# Designing a minibinder for a Nonomuraea DUF4232 protein

The binder covers a patch of the DUF4232 domain-containing protein from Nonomuraea where strands present isoleucine and leucine side chains. Arginines and loops rich in polar residues complete the surface.

Target sequence: MRRFTTATIVAGLLLAGGAAPALAGESAAAPRCTAAQLQVRLGAVDAGAGNRNAPLVFTNRSRTACTLYGHPGLIMIDKQGDTLRTRVRRTTGPKRQVTVKPGATARTSLHWTVIETGDEKNCPSPSRLLVIPPDEQSYVNVPFAAGPVCDGGRLDVTPLT

Starting binder, a helical design of 86 residues: DEDNITEEELREILQEVEEELPGSSFEKKAEAFAKRALALMKKRKKLTKAQRHRTRSIIKILLIQLHQLEMPGADEDALWDFIKKI

Modelled complex:
């Protein structure tokens, strides 16, 4: 008579309780910047050979982060408050969503010419620039005292960075 | 001033046009908006010359803004010919 004694070793299950939930750290993207959240200025104008280059600087003056993607809209205004012919030309380049923290900046580069083209006799001469944030319906009114904008009011604008 | 036309009122008219004409061309929306906005100016008989000029300027600004949003990089000649008449 063979008696098989089966010793069942119950190994104590040390379940270390509670993996802390991993906070998967992708926060939702901040909403688009509104015109009311932004202060906009024309930076220093670099001039040469009839060309003008200047940054257009967007500062988040609100207390919440917001995003910008692509190119602003631009409308030139004269001293009388009348609209001037404005031909916005969006330069090619990488587009990125820019998250602008409170007090941080984003910028685009403006280029224009002060040389009359073809039969042009009078270039648009703005005193103000209305700046429309990407996909926004409102605008920021910005001083623009950087002389005429020739070639029928052509403003070349880079993607916001 | 009770007779003054505000930018907010003009934006409300544009929003109504956009809601009534979904998927319509820029030209159709622009014509409908301009027609309604100019009709509002005609109805407000006590507007001063300065107030009428400012209202036309805002109408033009809103049309240019809409064109830049909907037709980025498009030829602006037809737009400028249209808004000159306002």
């Amino acid at each position: 008579m063979r008696r098989f004694t089966t010793a069942t070793i119950v190994a104590g299950l040390l379940l270390a309780g509670g993996a802390a939930p991993a906070l998967a750290g992708e926060s939702a993207a901040a909403p688009r910047c509104t015109a009311a959240q932004l202060q906009v200025r024309l930076g220093a104008v670099d001039a040469g050979a009839g060309n003008r280059n200047a940054p257009l600087v967007f500062t988040n003056r609100s207390r919440t982060a917001c995003t910008l993607y692509g190119h602003p809209g631009l409308i030139m205004i004269d001293k009388q408050g009348d609209t001037l012919r404005t031909r916005v030309r969006r330069t090619t380049g990488p587009k990125r969503q820019v998250t602008v923290k409170p007090g941080a900046t984003a910028r685009t580069s403006l280029h224009w010419t002060v040389i009359e083209t073809g039969d042009e006799k009078n270039c648009p001469s703005p005193s103000r620039l209305l700046v429309i944030p990407p996909d926004e319906q409102s605008y920021v009114n910005v001083p623009f005292a950087a002389g005429p904008v020739c070639d029928g009011g052509r403003l070349d604008v880079t993607p916001l960075t | 001033d009770e007779d003054n036309i505000t930018e907010e009122e003009l934006r409300e008219i544009l929003q109504e046009v956009e809601e009534e004409l979904p998927g319509s061309s820029f030209e159709k929306k622009a014509e409908a908006f301009a027609k309604r906005a100019l009709a509002l100016m005609k109805k407000r008989k006590k507007l001063t010359k300065a107030q009428r000029h400012r209202t036309r300027s805002i109408i033009k600004i809103l049309l240019i803004q809409l064109h830049q949003l909907e037709m980025p990089g498009a030829d602006e000649d037809a737009l400028w010919d249209f808004i000159k008449k306002i």

All structures and binding effects described here are computed, not measured. Each round mutates the best binder so far, called the reference.

## Round 1

Binder Gln68, on helix 3, hydrogen-bonds to the backbone of target Leu74. What does changing glutamine 68 to asparagine do?

Prediction: Computed binding goes down. Asn68 only grazes the target around Gly73 and Ile132, probably because its shorter amide cannot reach the old partner.

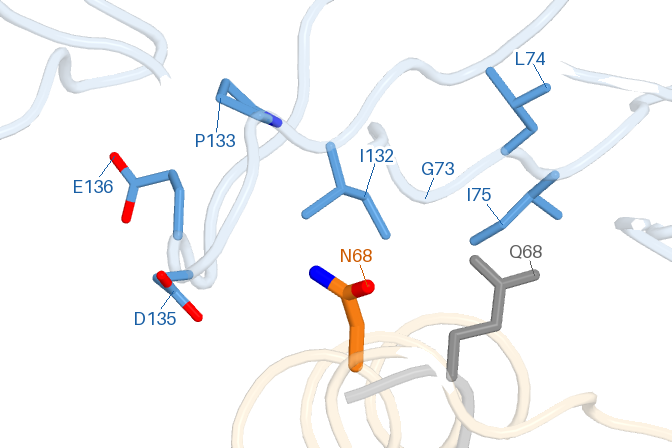
Glutamine 68 (gray) to asparagine (orange), with target residues including Gly73, Leu74 and Ile132 in blue. Here and below, any dashes link polar atoms that lie close in one sampled model; the description keeps to bonds found in a majority of the models.

## Round 2

Binder Ile64 rests on target Ile75 and Thr83, Gln65 on Ile132 and Gln137, and Trp80 on Leu84 and Arg85. What follows from isoleucine 64 to valine, glutamine 65 to tyrosine and tryptophan 80 to valine?

Prediction: The modelled interface deteriorates sharply, leaving no reliable placement. The smaller valines may give up packing, but individual effects cannot be separated.

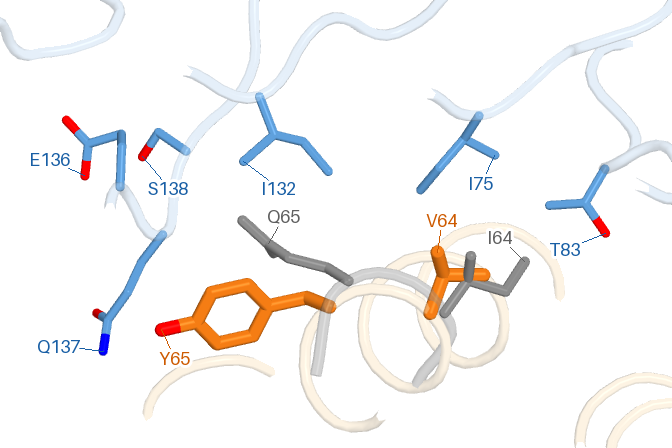
Glutamine 65 to tyrosine and isoleucine 64 to valine, overlaid on the earlier pose, near target Ile75, Thr83 and Gln137.

## Round 3

Binder Trp80, on helix 4, lies against target Leu84 and Arg85. How does tryptophan 80 to lysine fare?

Prediction: This is a far poorer predicted binder, and its position is uncertain. Lysine presumably lacks the ring's broad packing surface, and it brings positive charge near an arginine.

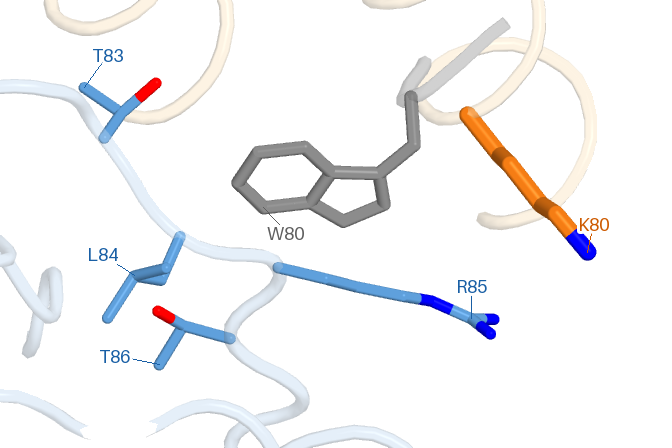
Tryptophan 80 to lysine, beside target Thr83 through Thr86.

## Round 4

Binder Arg11, on helix 1, hydrogen-bonds to the target's Gln137 backbone. On helix 3, His53 hydrogen-bonds to target Asp82, and Ile64 meets Ile75 and Thr83. What about arginine 11 to serine, histidine 53 to lysine and isoleucine 64 to leucine?

Prediction: Computed binding goes up, and this variant becomes the reference. The binder shifts: Lys53 forms a salt bridge with target Asp82, Leu64 sits against Ile75, and Ser11 makes no lasting contact. The charge pair may contribute, though no mutation can be credited alone.

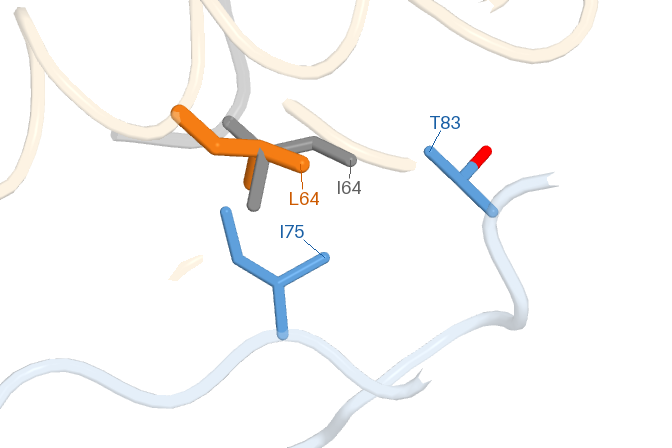
Isoleucine 64 to leucine, with target Ile75 and Thr83.

## Round 5

Binder loop residue Glu76 now touches target Val88 and forms a salt bridge with Arg90. What comes of glutamate 76 to lysine?

Prediction: The modelled interface improves, and the mutation is carried forward. Lys76 has no stable partner, but the binder's Pro72 backbone hydrogen-bonds to target Arg90, Ser57 bonds to Asp82, and Leu64 reaches Thr83. Other contacts lapse, including binder Gln65 against Ile132. The benefit may come indirectly from this rearrangement.

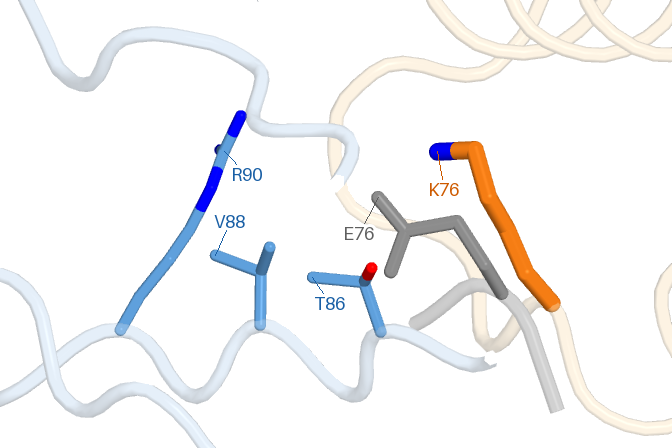
Glutamate 76 to lysine, near target Thr86, Val88 and Arg90.

## Round 6

Binder Gln65 contacts target Gln137 and Tyr139, Leu69 leans on Gln137, and Asp77 pairs with Arg85. What happens with glutamine 65 to tyrosine, leucine 69 to methionine and aspartate 77 to tyrosine?

Prediction: The combination is expected to hurt greatly. The binder sits differently, with Tyr65 against target Ile77, Leu130 and Tyr139, Met69 brushing Gly81, and Tyr77 disengaged. The new packing apparently cannot repay the lost contacts.

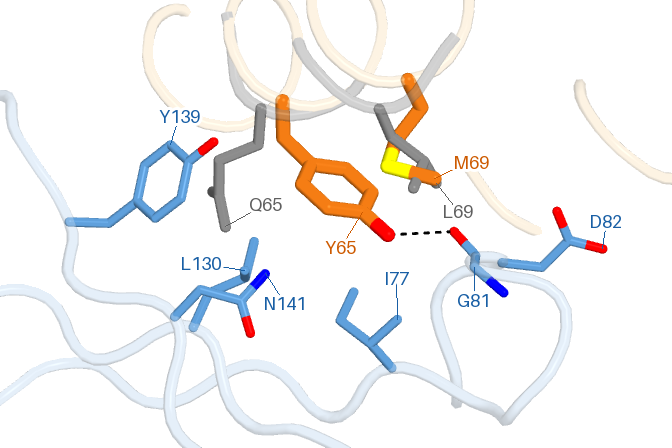
Glutamine 65 to tyrosine and leucine 69 to methionine, with the old binder overlaid on the new pose, near target Ile77, Gly81 and Tyr139.

## Round 7

Binder Leu69 touches target Gln137, while Asp77 and Asp81 on helix 4 form salt bridges with target Arg85. How do leucine 69 to lysine, aspartate 77 to serine and aspartate 81 to glycine fare?

Prediction: Computed binding drops steeply, and no dependable pose emerges. Removing both acids is a plausible cause, and glycine may also loosen the helix.

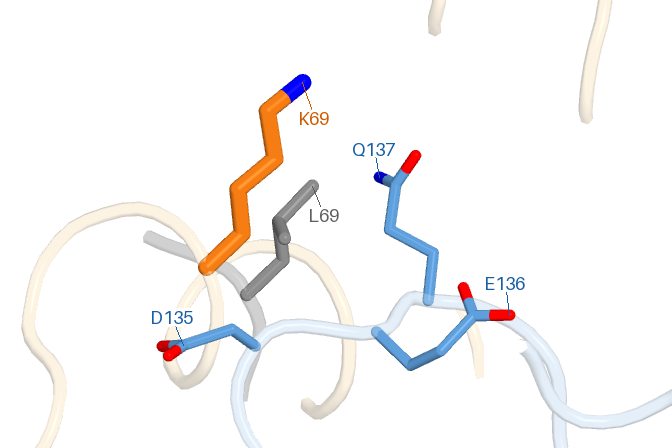
Leucine 69 to lysine, beside target Asp135, Glu136 and Gln137.

## Round 8

Binder Gln68 now nestles against target Gly73 and Ile132. What does glutamine 68 to asparagine do in this setting?

Prediction: It is predicted to impair binding severely, with no clear docking position. As in round 1, glutamine's extra reach seems to matter.

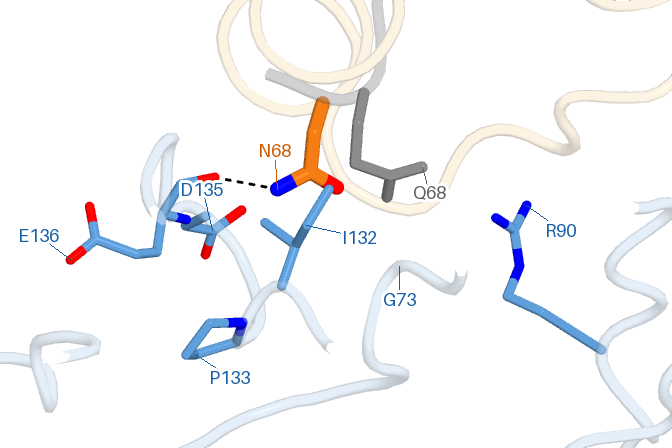
Glutamine 68 to asparagine, near target Gly73, Arg90 and Ile132.

## Round 9

Binder Lys60 pairs with target Asp82, Gln65 bonds to the Gln137 backbone, and Asp81 pairs with Arg85. What results from lysine 60 to arginine, glutamine 65 to asparagine and aspartate 81 to glutamine?

Prediction: The variant is a much poorer predicted binder and cannot be placed reliably. A shortened amide and a lost charge could each contribute.

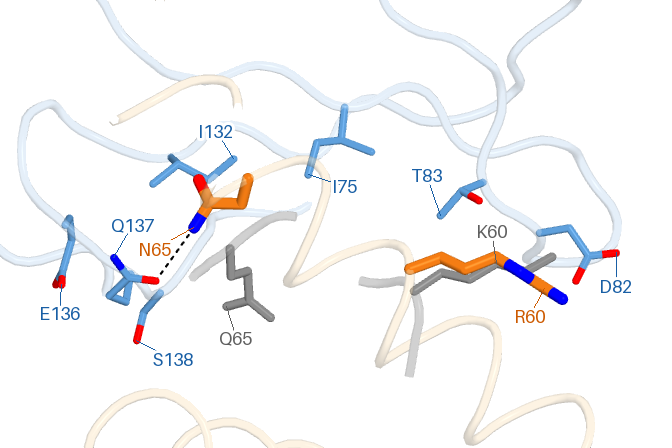
Glutamine 65 to asparagine and lysine 60 to arginine, near target Asp82 and Gln137.

## Round 10

Binder Ser57 hydrogen-bonds to target Asp82, Leu64 covers Ile75 and Thr83, and binder Ile83 grazes target Thr83. What about serine 57 to aspartate, leucine 64 to threonine and isoleucine 83 to valine?

Prediction: The modelled interface deteriorates badly, and the pose becomes uncertain. Asp57 may repel target Asp82, while threonine offers less hydrophobic surface.

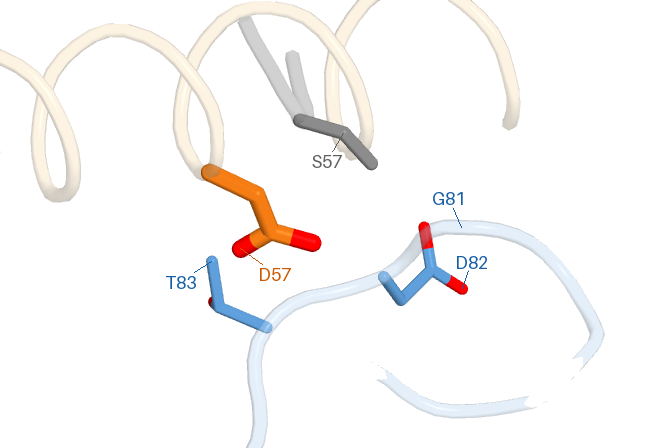
Serine 57 to aspartate, with target Gly81, Asp82 and Thr83.

## Round 11

Binder Trp80 now spans target Thr83 through Thr86 and hydrogen-bonds to the Thr86 backbone. What does tryptophan 80 to threonine do?

Prediction: Computed binding goes far down, with no trustworthy placement. Together with round 3, this suggests that losing the large ring is costly even without added charge.

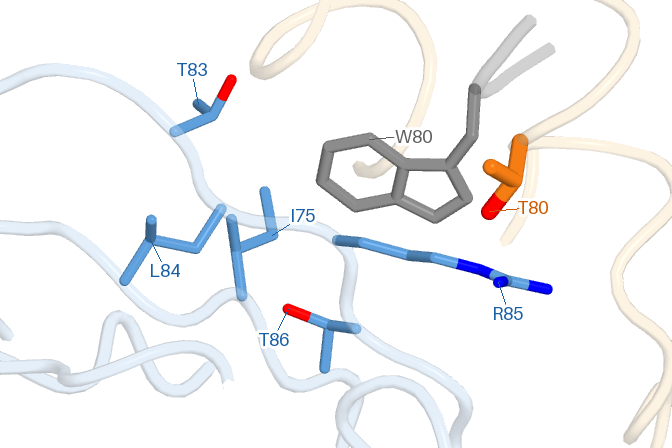
Tryptophan 80 to threonine, beside target Ile75 and Thr83 through Thr86.

## Round 12

The binder's own Gly73, in a loop, just brushes target Arg90. How does glycine 73 to tyrosine fare?

Prediction: It is expected to hurt substantially. Tyr73 lies against target Arg90, but the binder's Asp77 backbone loses its hydrogen bond to Arg85. These contacts hardly explain so large a change; the loop may need glycine's flexibility.

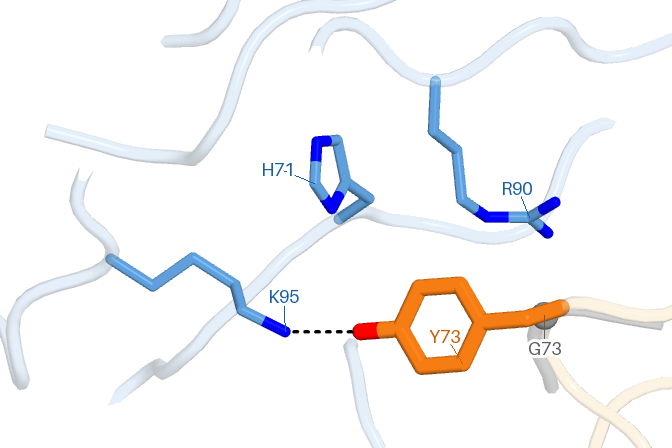
Glycine 73 to tyrosine, near target His71, Arg90 and Lys95.

## Round 13

Binder Ile61, on helix 3, fits against target Ile77, Thr83, Leu130 and Tyr139. What follows from isoleucine 61 to proline?

Prediction: The mutation is predicted to impair binding heavily, leaving the pose unresolved. Proline probably both distorts the helix and sacrifices hydrophobic packing.

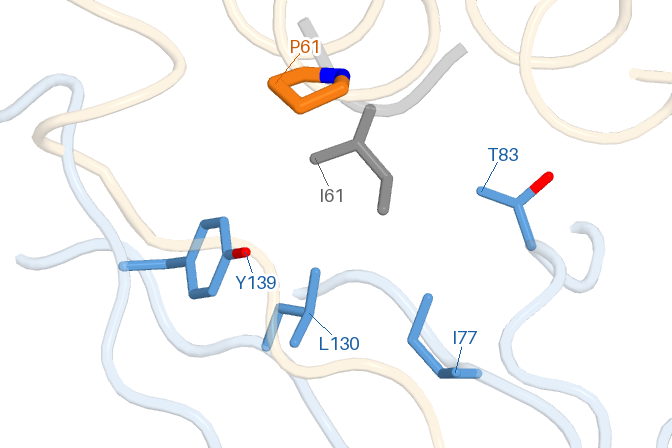
Isoleucine 61 to proline, overlaid on the earlier pose, with target Ile77, Thr83, Leu130 and Tyr139.

## Round 14

Binder Lys60 pairs with target Asp82, Leu66 skims Gln137, and Asp77 pairs with Arg85. What comes of lysine 60 to arginine, leucine 66 to glutamine and aspartate 77 to asparagine?

Prediction: Computed binding is about unchanged, and the reference stays. Both salt bridges disappear, but Asn77 hydrogen-bonds to target Arg85 and Gln66 to target Gln137, which may offset the losses.

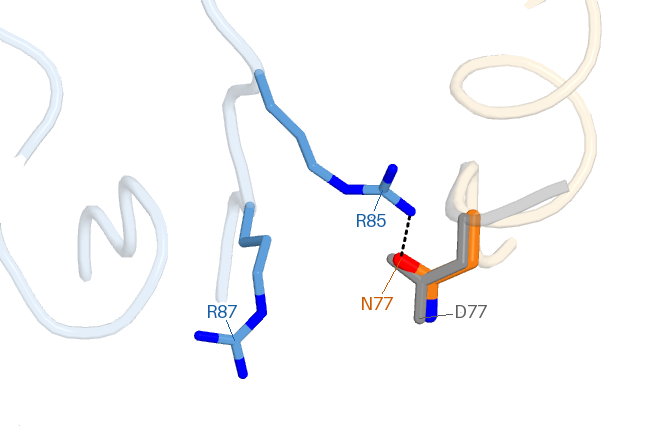
Aspartate 77 to asparagine, with target Arg85 and Arg87.

## Round 15

Binder Gln65 hydrogen-bonds to the target's Gln137 backbone and rests on Tyr139. What does glutamine 65 to histidine do?

Prediction: The modelled interface deteriorates markedly, and no convincing pose remains. The rigid ring probably cannot reproduce glutamine's hydrogen-bond geometry.

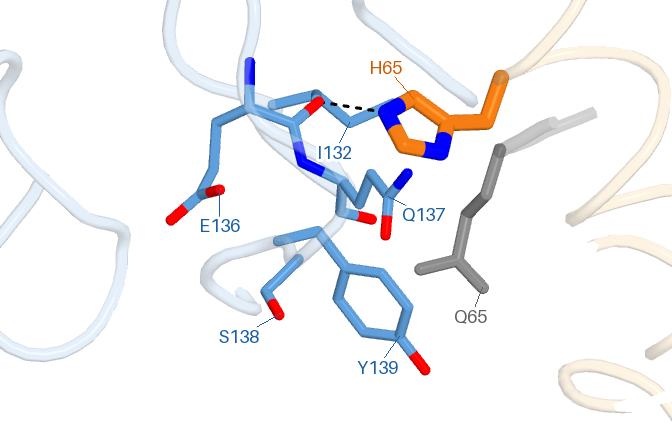
Glutamine 65 to histidine, near target Ile132, Gln137 and Tyr139.

## What this target wants

The best design comes from round 5 and is a far better predicted binder than the start, with a confidently modelled interface. It carries arginine 11 to serine, histidine 53 to lysine, isoleucine 64 to leucine and glutamate 76 to lysine.

Final sequence: DEDNITEEELSEILQEVEEELPGSSFEKKAEAFAKRALALMKKRKKLTKAQRKRTRSIIKILLLQLHQLEMPGADKDALWDFIKKI

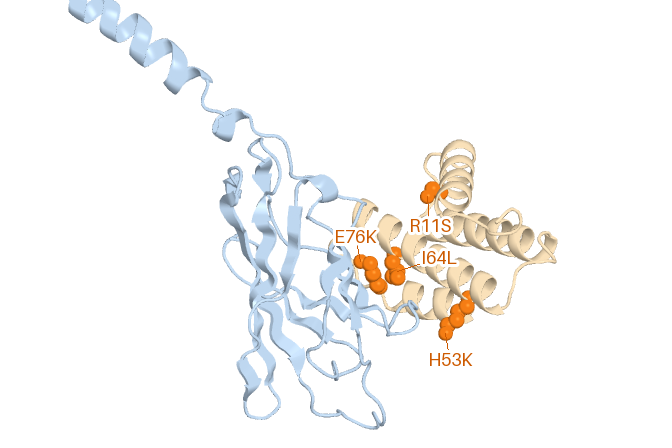
The final complex, with the target pale blue, the binder pale orange and the mutated side chains as orange spheres.

The predictions favor a hydrophobic centre: binder Ile61 and Leu64 over the target's strands, and Trp80 along target Thr83 through Thr86. They also favor glutamine at binder positions 65 and 68, reaching target Gln137 and Ile132 respectively.

Around that centre, binder Ser57 and Lys60 complement target Asp82, while Asp77 and Asp81 meet target Arg85, although asparagine at 77 is tolerated in one combination. In the binder's loop, lysine is preferred to glutamate at 76, and glycine to tyrosine at 73.

The predictions argue against proline at 61, histidine at 65, a shorter amide at 68 and losing the ring at 80. Less certainly, because these changes come in combinations, they discourage placing an acid beside target Asp82 or removing both acids facing Arg85.